A nanobody against a subunit of the EKC/KEOPS complex

The nanobody covered a surface made of a helix and a neighbouring strand on an EKC/KEOPS complex subunit from Mucoromycota. All structures here were computed, and every effect on binding is a prediction, with no measurement behind it.

Target sequence: MDKTITLEIPLPNERLATIAARVIEVDKELKADQVKRTIAAEGNILKVRFDCYTTKMLRVSVNSFLEYLTMVTRTMEAFQ

Starting nanobody: EVQLVESGGGLVQAGGSLRLSCVASGITISDNLVAWYRQPPGNERDWVATITDEIVAYADSVKGRFTVSRDNAKNTLYLQMNSLEPEDTATYYCWDNDNDIWGQGTLVTVSS

Structure prediction before any mutation:
Amino acid sequence: MDKTITLEIPLPNERLATIAARVIEVDKELKADQVKRTIAAEGNILKVRFDCYTTKMLRVSVNSFLEYLTMVTRTMEAFQ
Amino acid sequence: EVQLVESGGGLVQAGGSLRLSCVASGITISDNLVAWYRQPPGNERDWVATITDEIVAYADSVKGRFTVSRDNAKNTLYLQMNSLEPEDTATYYCWDNDNDIWGQGTLVTVSS
Repeated sequence: MDKTITLEIPLPNERLATIAARVIEVDKELKADQVKRTIAAEGNILKVRFDCYTTKMLRVSVNSFLEYLTMVTRTMEAFQ
Repeated sequence: EVQLVESGGGLVQAGGSLRLSCVASGITISDNLVAWYRQPPGNERDWVATITDEIVAYADSVKGRFTVSRDNAKNTLYLQMNSLEPEDTATYYCWDNDNDIWGQGTLVTVSS
């Protein structure tokens, strides 16, 4: 897989970054033989890497991740 | 008619700044996942930045130099580009995820 993108996303606090990493990590990657995703929290920074065979899959993967992260973040904010 | 229209592109010297605008009509983008992409000459369309109601994310190549924002009252997405480099030369597109539509693009040329 030669199509790679790395994201570093600052979140409001370390707790949210840790929970987000844990929640998202348990999701199974669709087409795991064509998309590889790694995710970790370091402080309040969520670090994510995608490896794909195609630019289209990379775009779809990044978009789906950011959409899901938005939902997780919104949910956590509503229960503060 | 649903439409995204980019503007603000042009010729700028390295180290300069530009602000791109993307005006939406026929839809409201304030709650949507909206993004900037760019296509360098002869290359594929690359992700630049995304904004949602909760997060903002940037490609590593533009982090610290570009800022994405939006003005809900004007239904407009912005990209502030600072410290421009020749490698930033591309056609810049805005994209609305919720409606899966692209703008026509605005050309940015950074000369050394």

The target's strand presented Ile5, Leu7 and Ile9, which formed a hydrophobic patch with Val62, Leu66 and Leu69 of the helix. Around it lay the target's polar Arg59, Asn63, Glu67, Thr70 and Arg74. The binder met this surface with its framework and all three CDR loops. Numbering is sequential along each chain and follows no antibody scheme. Each step changed the best design so far, called the template, and was compared with it.

Step 1 changed Ile55 to Leu and Val56 to Leu in CDR2, and predicted affinity fell sharply. Ile55 had rested against target Leu66 and Leu69, while Val56 only grazed target Ile9. The variant could not be placed reliably, so neither change could be singled out.

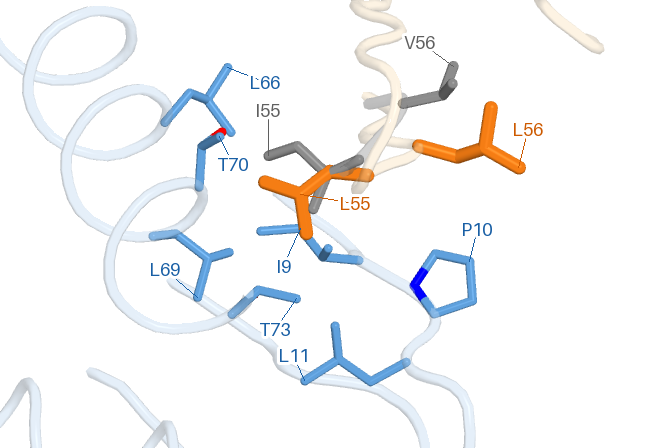
Ile55 to Leu and Val56 to Leu near target Ile9, Leu66 and Leu69, with old side chains gray, new ones orange and target residues blue. These views use one predicted model apiece and draw its polar contacts as dashes; the discussion ignores those that don't recur across predictions.

In step 2, Asn97 to Ser in CDR3 lowered predicted affinity. The asparagine had hydrogen-bonded to target Asn63 and Glu67. A shorter serine might not span both, though the modelled complex was too uncertain to tell.

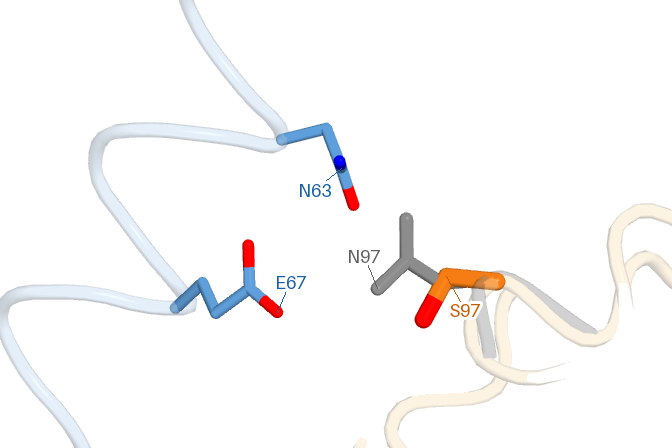
Asn97 to Ser, laid onto the template's pose, with target Asn63 and Glu67.

Step 3 combined Leu33 to Gln in CDR1 with Tyr58 to Ser in CDR2. Predicted affinity was much higher, and this became the template. Leu33 had lain against target Leu66 and Glu67, whereas glutamine hydrogen-bonded to the backbone of target Asn63. Tyr58 had made no lasting contact, but Ser58 formed a backbone-to-backbone hydrogen bond with target Glu8, and binder Asp60 did likewise with target Thr6. The binder thus paired with the edge of the target's strand, apparently outweighing the lost bond between binder Thr52 and target Thr70.

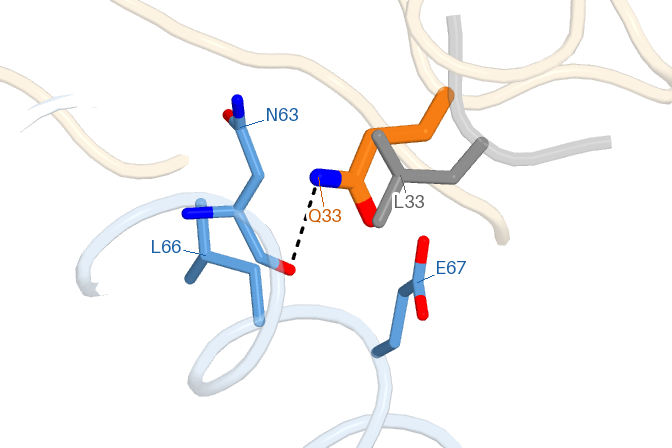
Leu33 to Gln beside target Asn63, Leu66 and Glu67.

Asn97 to Leu, in step 4, gave much lower predicted affinity. Asn97 had been touching target Asn63 and hydrogen-bonding to target Glu67. Leucine is similar in size but cannot hydrogen-bond through its side chain, a likely handicap here. No dependable structure emerged.

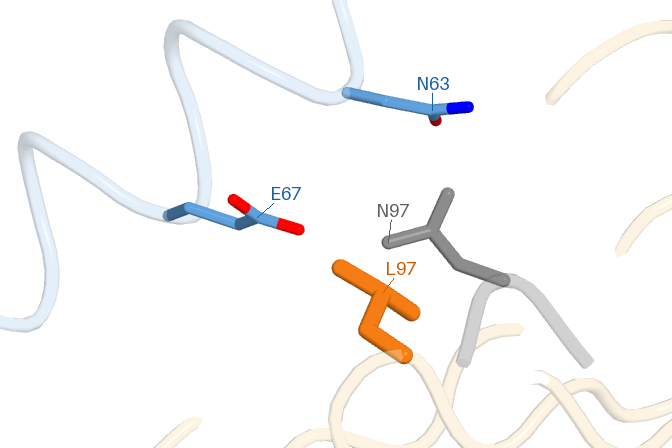
Asn97 to Leu beside target Asn63 and Glu67.

Step 5 tried Asn97 to Ser again, and predicted affinity rose. Serine gave up the bond to target Glu67 and bonded to target Asn63, with which binder Gln33 also gained a hydrogen bond. The change that had cost affinity in the step 2 prediction now had Gln33 and Ser58 beside it in the sequence, so its value evidently depended on context. Ser97 joined the template.

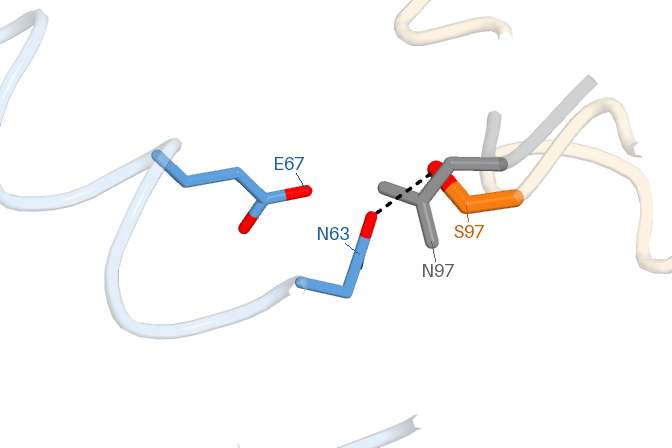
Asn97 to Ser beside target Asn63 and Glu67.

With Ser97 to Asp in step 6, predicted affinity dropped steeply. Aspartate kept the hydrogen bond to target Asn63 but brought a negative charge close to target Glu67, which binder Asp98 already approached. Repulsion was the likely cost.

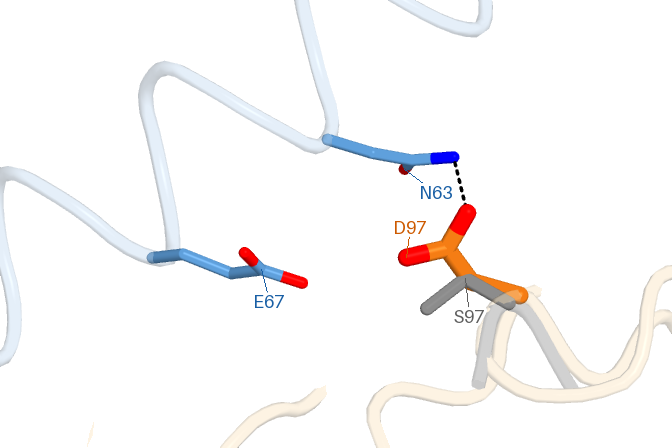
Ser97 to Asp beside target Asn63 and Glu67.

Step 7 returned Ser58 to Tyr, and predicted affinity was lower. Tyrosine again found no stable partner, and the backbone bonds to target Glu8 and Thr6 disappeared, although binder Asp60 bonded to Thr6 in another way. A side chain can matter indirectly: serine probably let the main chain settle against the strand.

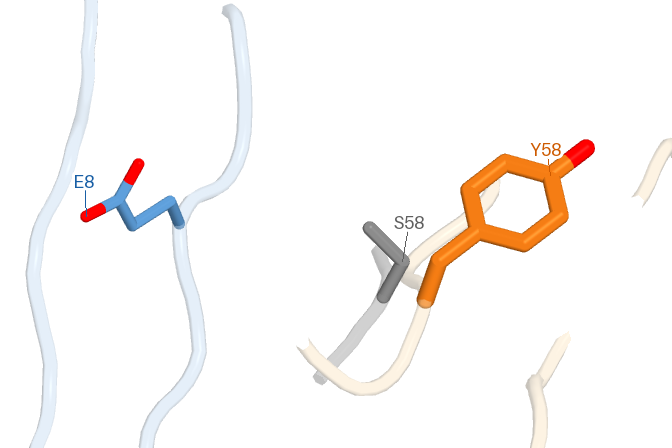
Ser58 to Tyr near target Glu8.

Step 8 paired Ile55 to Tyr with Asp98 to Asn, for a large fall in predicted affinity. Ile55 had been nestled against target Leu69 and Thr70, and Asp98 had sat near target Glu67. Removing a like charge seems harmless, which casts suspicion on the bulky tyrosine, but no trustworthy structure was available to check.

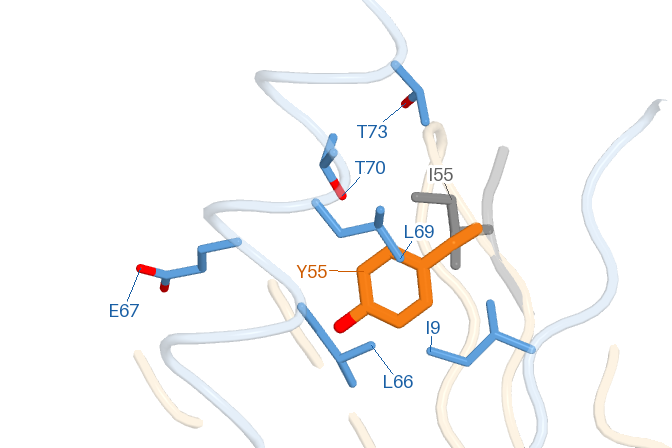
Ile55 to Tyr, laid onto the template's pose, near target Ile9, Leu69 and Thr70.

Predicted affinity was lower after step 9, Ser97 to Tyr. In place of serine's bond to target Asn63, tyrosine leaned on Asn63 and hydrogen-bonded to target Glu67. Other hydrogen bonds appeared nearby, but binder Ser58 and Asp60 lost their backbone pairing with the strand. The ring may have shifted the binder, improving local contacts at the expense of distant ones.

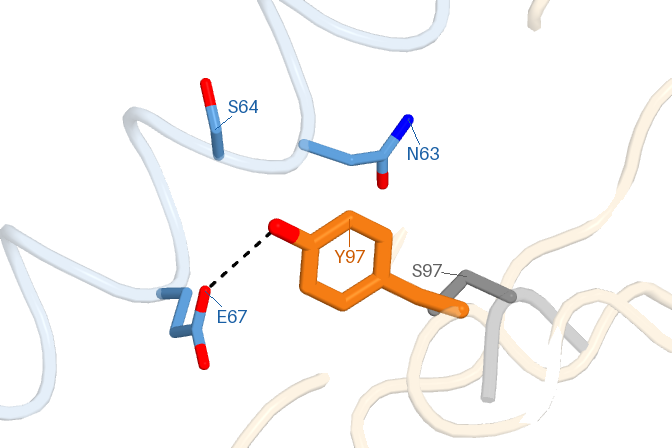
Ser97 to Tyr beside target Asn63, Ser64 and Glu67.

Step 10, Ser58 to Asn, lowered predicted affinity. Asparagine only brushed target Thr6, Leu7 and Glu8, without serine's backbone bond to Glu8. Even a modestly larger polar side chain seemed to disturb the pairing.

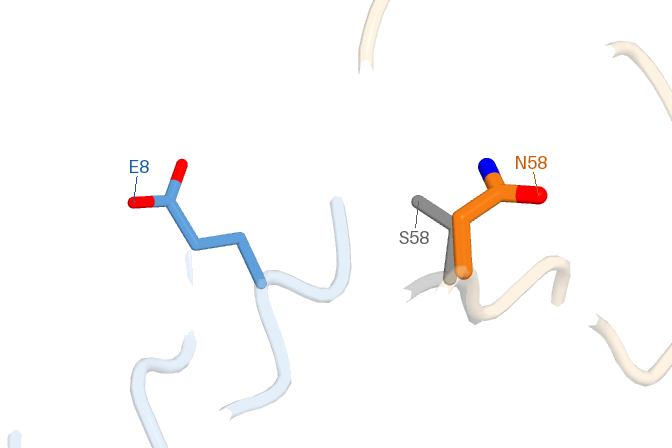
Ser58 to Asn near target Glu8.

Step 11 made Gln33 to Leu and Ala59 to Pro, and predicted affinity was far lower. Leucine could not reproduce glutamine's hydrogen bonds to target Asn63. Ala59 had lightly touched target Ile5 and Thr6, and proline might distort this strand-pairing segment. The binder's position was uncertain, leaving both explanations open.

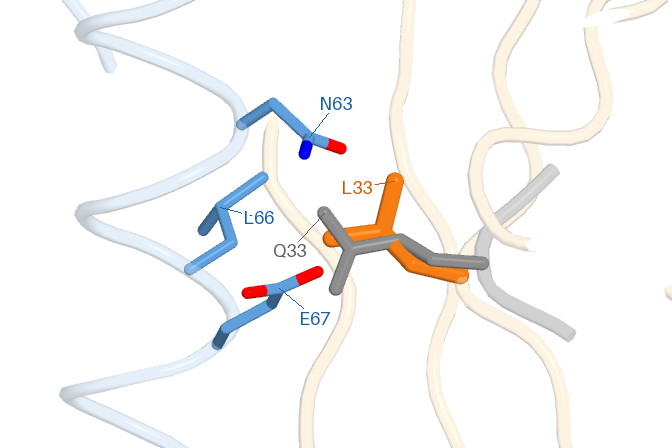
Gln33 to Leu, laid onto the template's pose, with target Asn63, Leu66 and Glu67.

Step 12 made Gln33 to Leu alone, which sharply reduced predicted affinity. Leucine contacted target Asn63, Leu66 and Glu67, but the hydrogen bonds to Asn63 were gone, as was binder Ser58's bond to target Glu8. Glutamine therefore mattered in its own right, perhaps by holding the binder where it could pair with the strand.

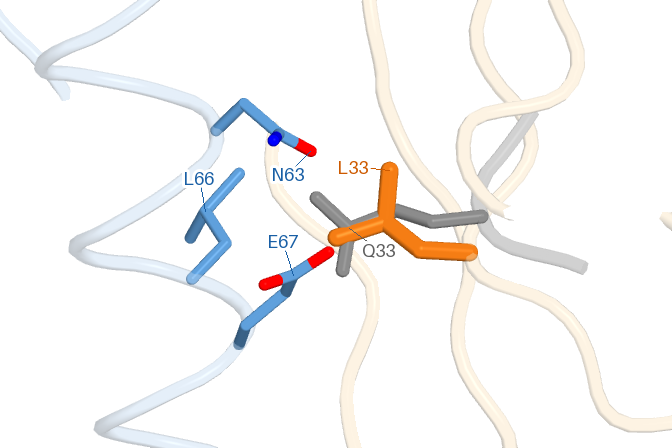
Gln33 to Leu beside target Asn63, Leu66 and Glu67.

In step 13, Gln33 to Leu together with Ser97 to Asn left predicted affinity far below the template's. Both restored their starting contacts, with Leu33 against target Leu66 and Glu67, and Asn97 bonded to target Asn63 and Glu67. Binder Ser58 again lost its bond to target Glu8, suggesting that serine there was not enough to secure the pairing.

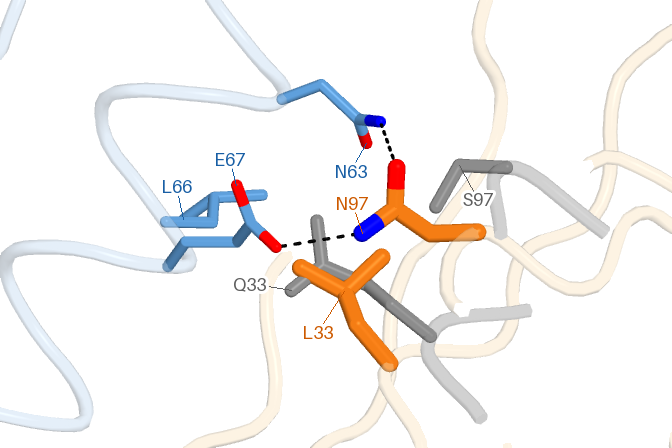
Gln33 to Leu and Ser97 to Asn with target Asn63, Leu66 and Glu67.

Step 14 changed Ile55 to Leu, and the higher predicted affinity made this the template. Isoleucine had touched target Leu69 and Thr70. Leucine, which branches farther from the backbone, reached target Ile9 and Leu69, plausibly a better fit between strand and helix. Binder Thr52 and Glu54 also gained contact with target Thr70. The loss in step 1 may therefore have come from Val56 to Leu, or from the different template.

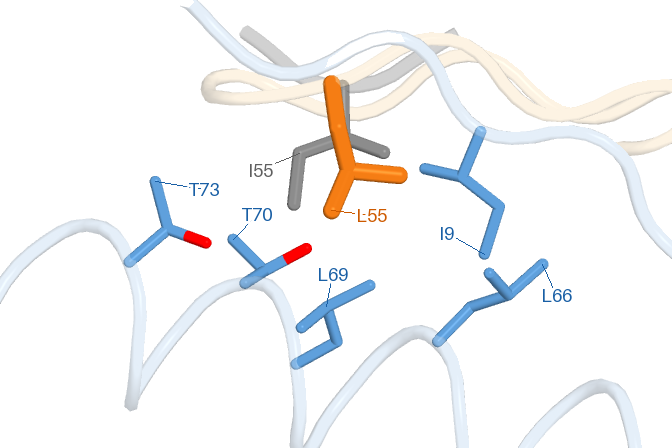
Ile55 to Leu among target Ile9, Leu66, Leu69 and Thr70.

Asp98 to Ala, in step 15, left predicted affinity essentially unchanged. Alanine removed the like charge near target Glu67 and made no lasting contact of its own, so that repulsion was probably minor. The template kept Asp98.

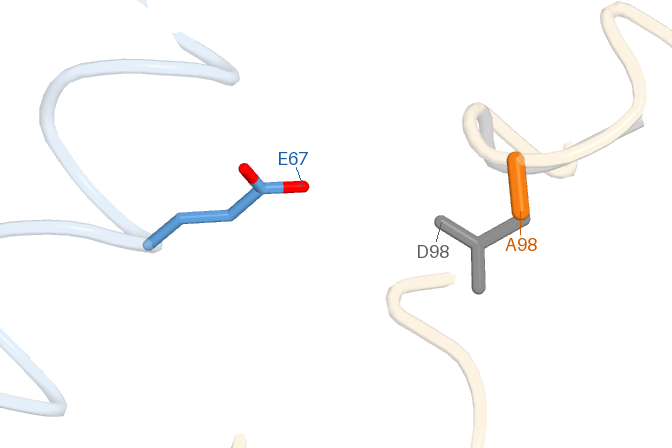
Asp98 to Ala near target Glu67.

Step 16 brought Thr52 to Ala and Ala57 to Leu, and predicted affinity was much lower. Thr52 had hydrogen-bonded to target Thr70, and Ala57 had fitted against target Ile9 and Leu66. Losing the hydroxyl or crowding the small alanine's site could each be responsible, and the variant had no reliable placement.

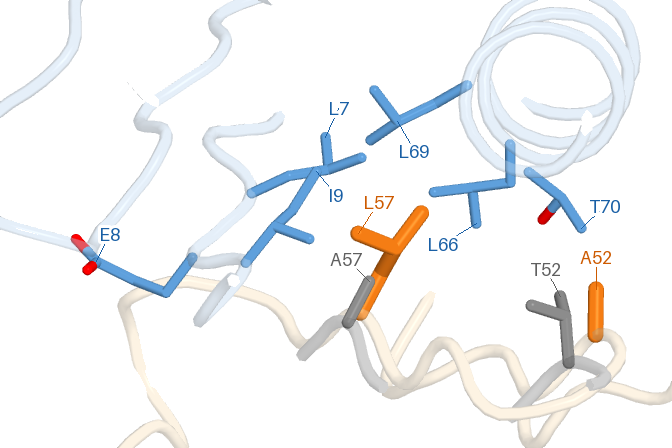
Ala57 to Leu and Thr52 to Ala, laid onto the template's pose, near target Ile9, Leu66 and Thr70.

A steep drop in predicted affinity followed Leu55 to Arg in step 17. Leucine had sat against target Ile9 and Leu69, hydrophobic neighbours that would poorly accommodate a long, charged side chain. This remains an inference, since the modelled complex was unreliable.

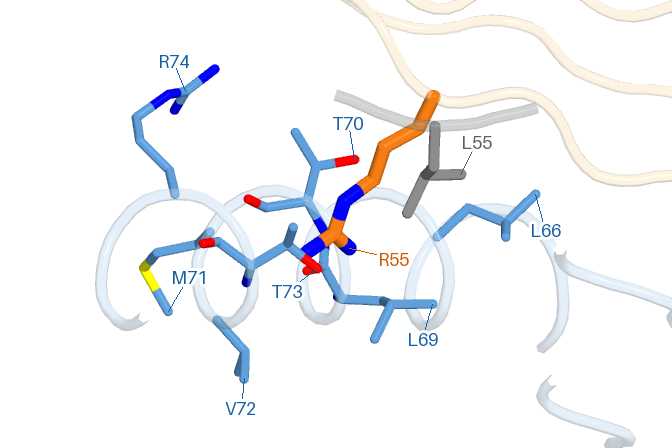
Leu55 to Arg, laid onto the template's pose, near target Leu66, Leu69 and Thr70.

Step 18 combined Leu55 to Ser with Trp95 to Phe, and predicted affinity fell a long way. Serine would leave target Ile9 and Leu69 less covered, while phenylalanine offers less surface than the tryptophan that had lain against target Arg59 and Asn63. The new contacts could not be established, nor the two effects separated.

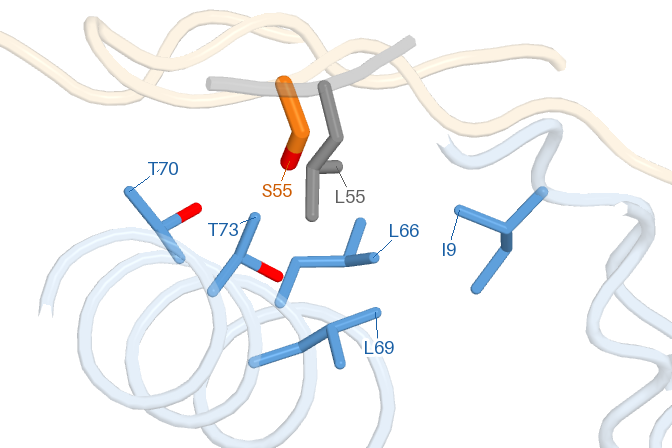
Leu55 to Ser, laid onto the template's pose, near target Ile9 and Leu69.

Step 19 changed Asp53 to Asn and Ala59 to Ile, giving much lower predicted affinity. Neutral asparagine could not keep Asp53's salt bridge with target Arg74, and isoleucine added bulk where alanine had skimmed target Ile5 and Thr6. Either might have contributed, but the variant's position was too doubtful to say.

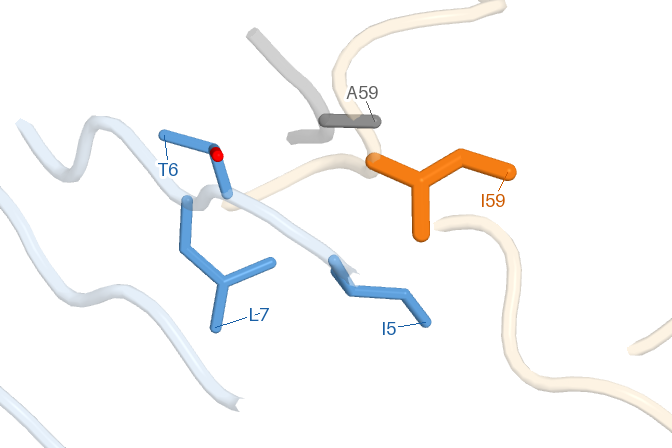
Ala59 to Ile beside target Ile5, Thr6 and Leu7.

The best design overall came from step 14 and carried Leu33 to Gln, Ile55 to Leu, Tyr58 to Ser and Asn97 to Ser. Its predicted affinity was much higher than the starting design's, and its interface was modelled with confidence.

Final nanobody: EVQLVESGGGLVQAGGSLRLSCVASGITISDNQVAWYRQPPGNERDWVATITDELVASADSVKGRFTVSRDNAKNTLYLQMNSLEPEDTATYYCWDSDNDIWGQGTLVTVSS

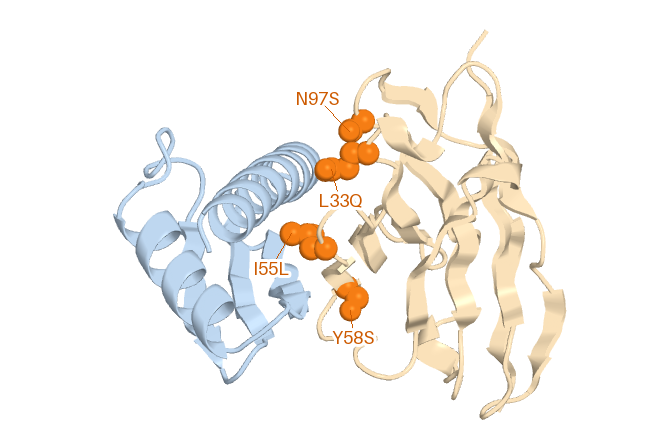
The whole final complex, with the target pale blue, the binder pale orange and side chains that differ from the start as orange spheres.

On this target, the predictions favored a binder that paired with the strand, covered the hydrophobic patch and hydrogen-bonded to Asn63. In the binder, that meant glutamine at 33 and a small, uncharged serine at 97 for target Asn63, leucine at 55 for target Ile9 and Leu69, and serine at 58, which with Asp60 made backbone bonds to target Glu8 and Thr6. These preferences were linked, since Ser97 helped only once Gln33 and Ser58 were present.

Other contacts were retained but never tested alone. Binder Trp47 and Ala57 covered more of the patch, Thr52 bonded to target Thr70, Asp53 and Glu54 formed salt bridges with target Arg74, and Tyr37, Trp95 and Trp102 lay against target Arg59. The predictions argued against leucine at binder position 33, arginine at 55, larger side chains at 58, and bulk or negative charge at 97, while position 98 accepted alanine as readily as aspartate.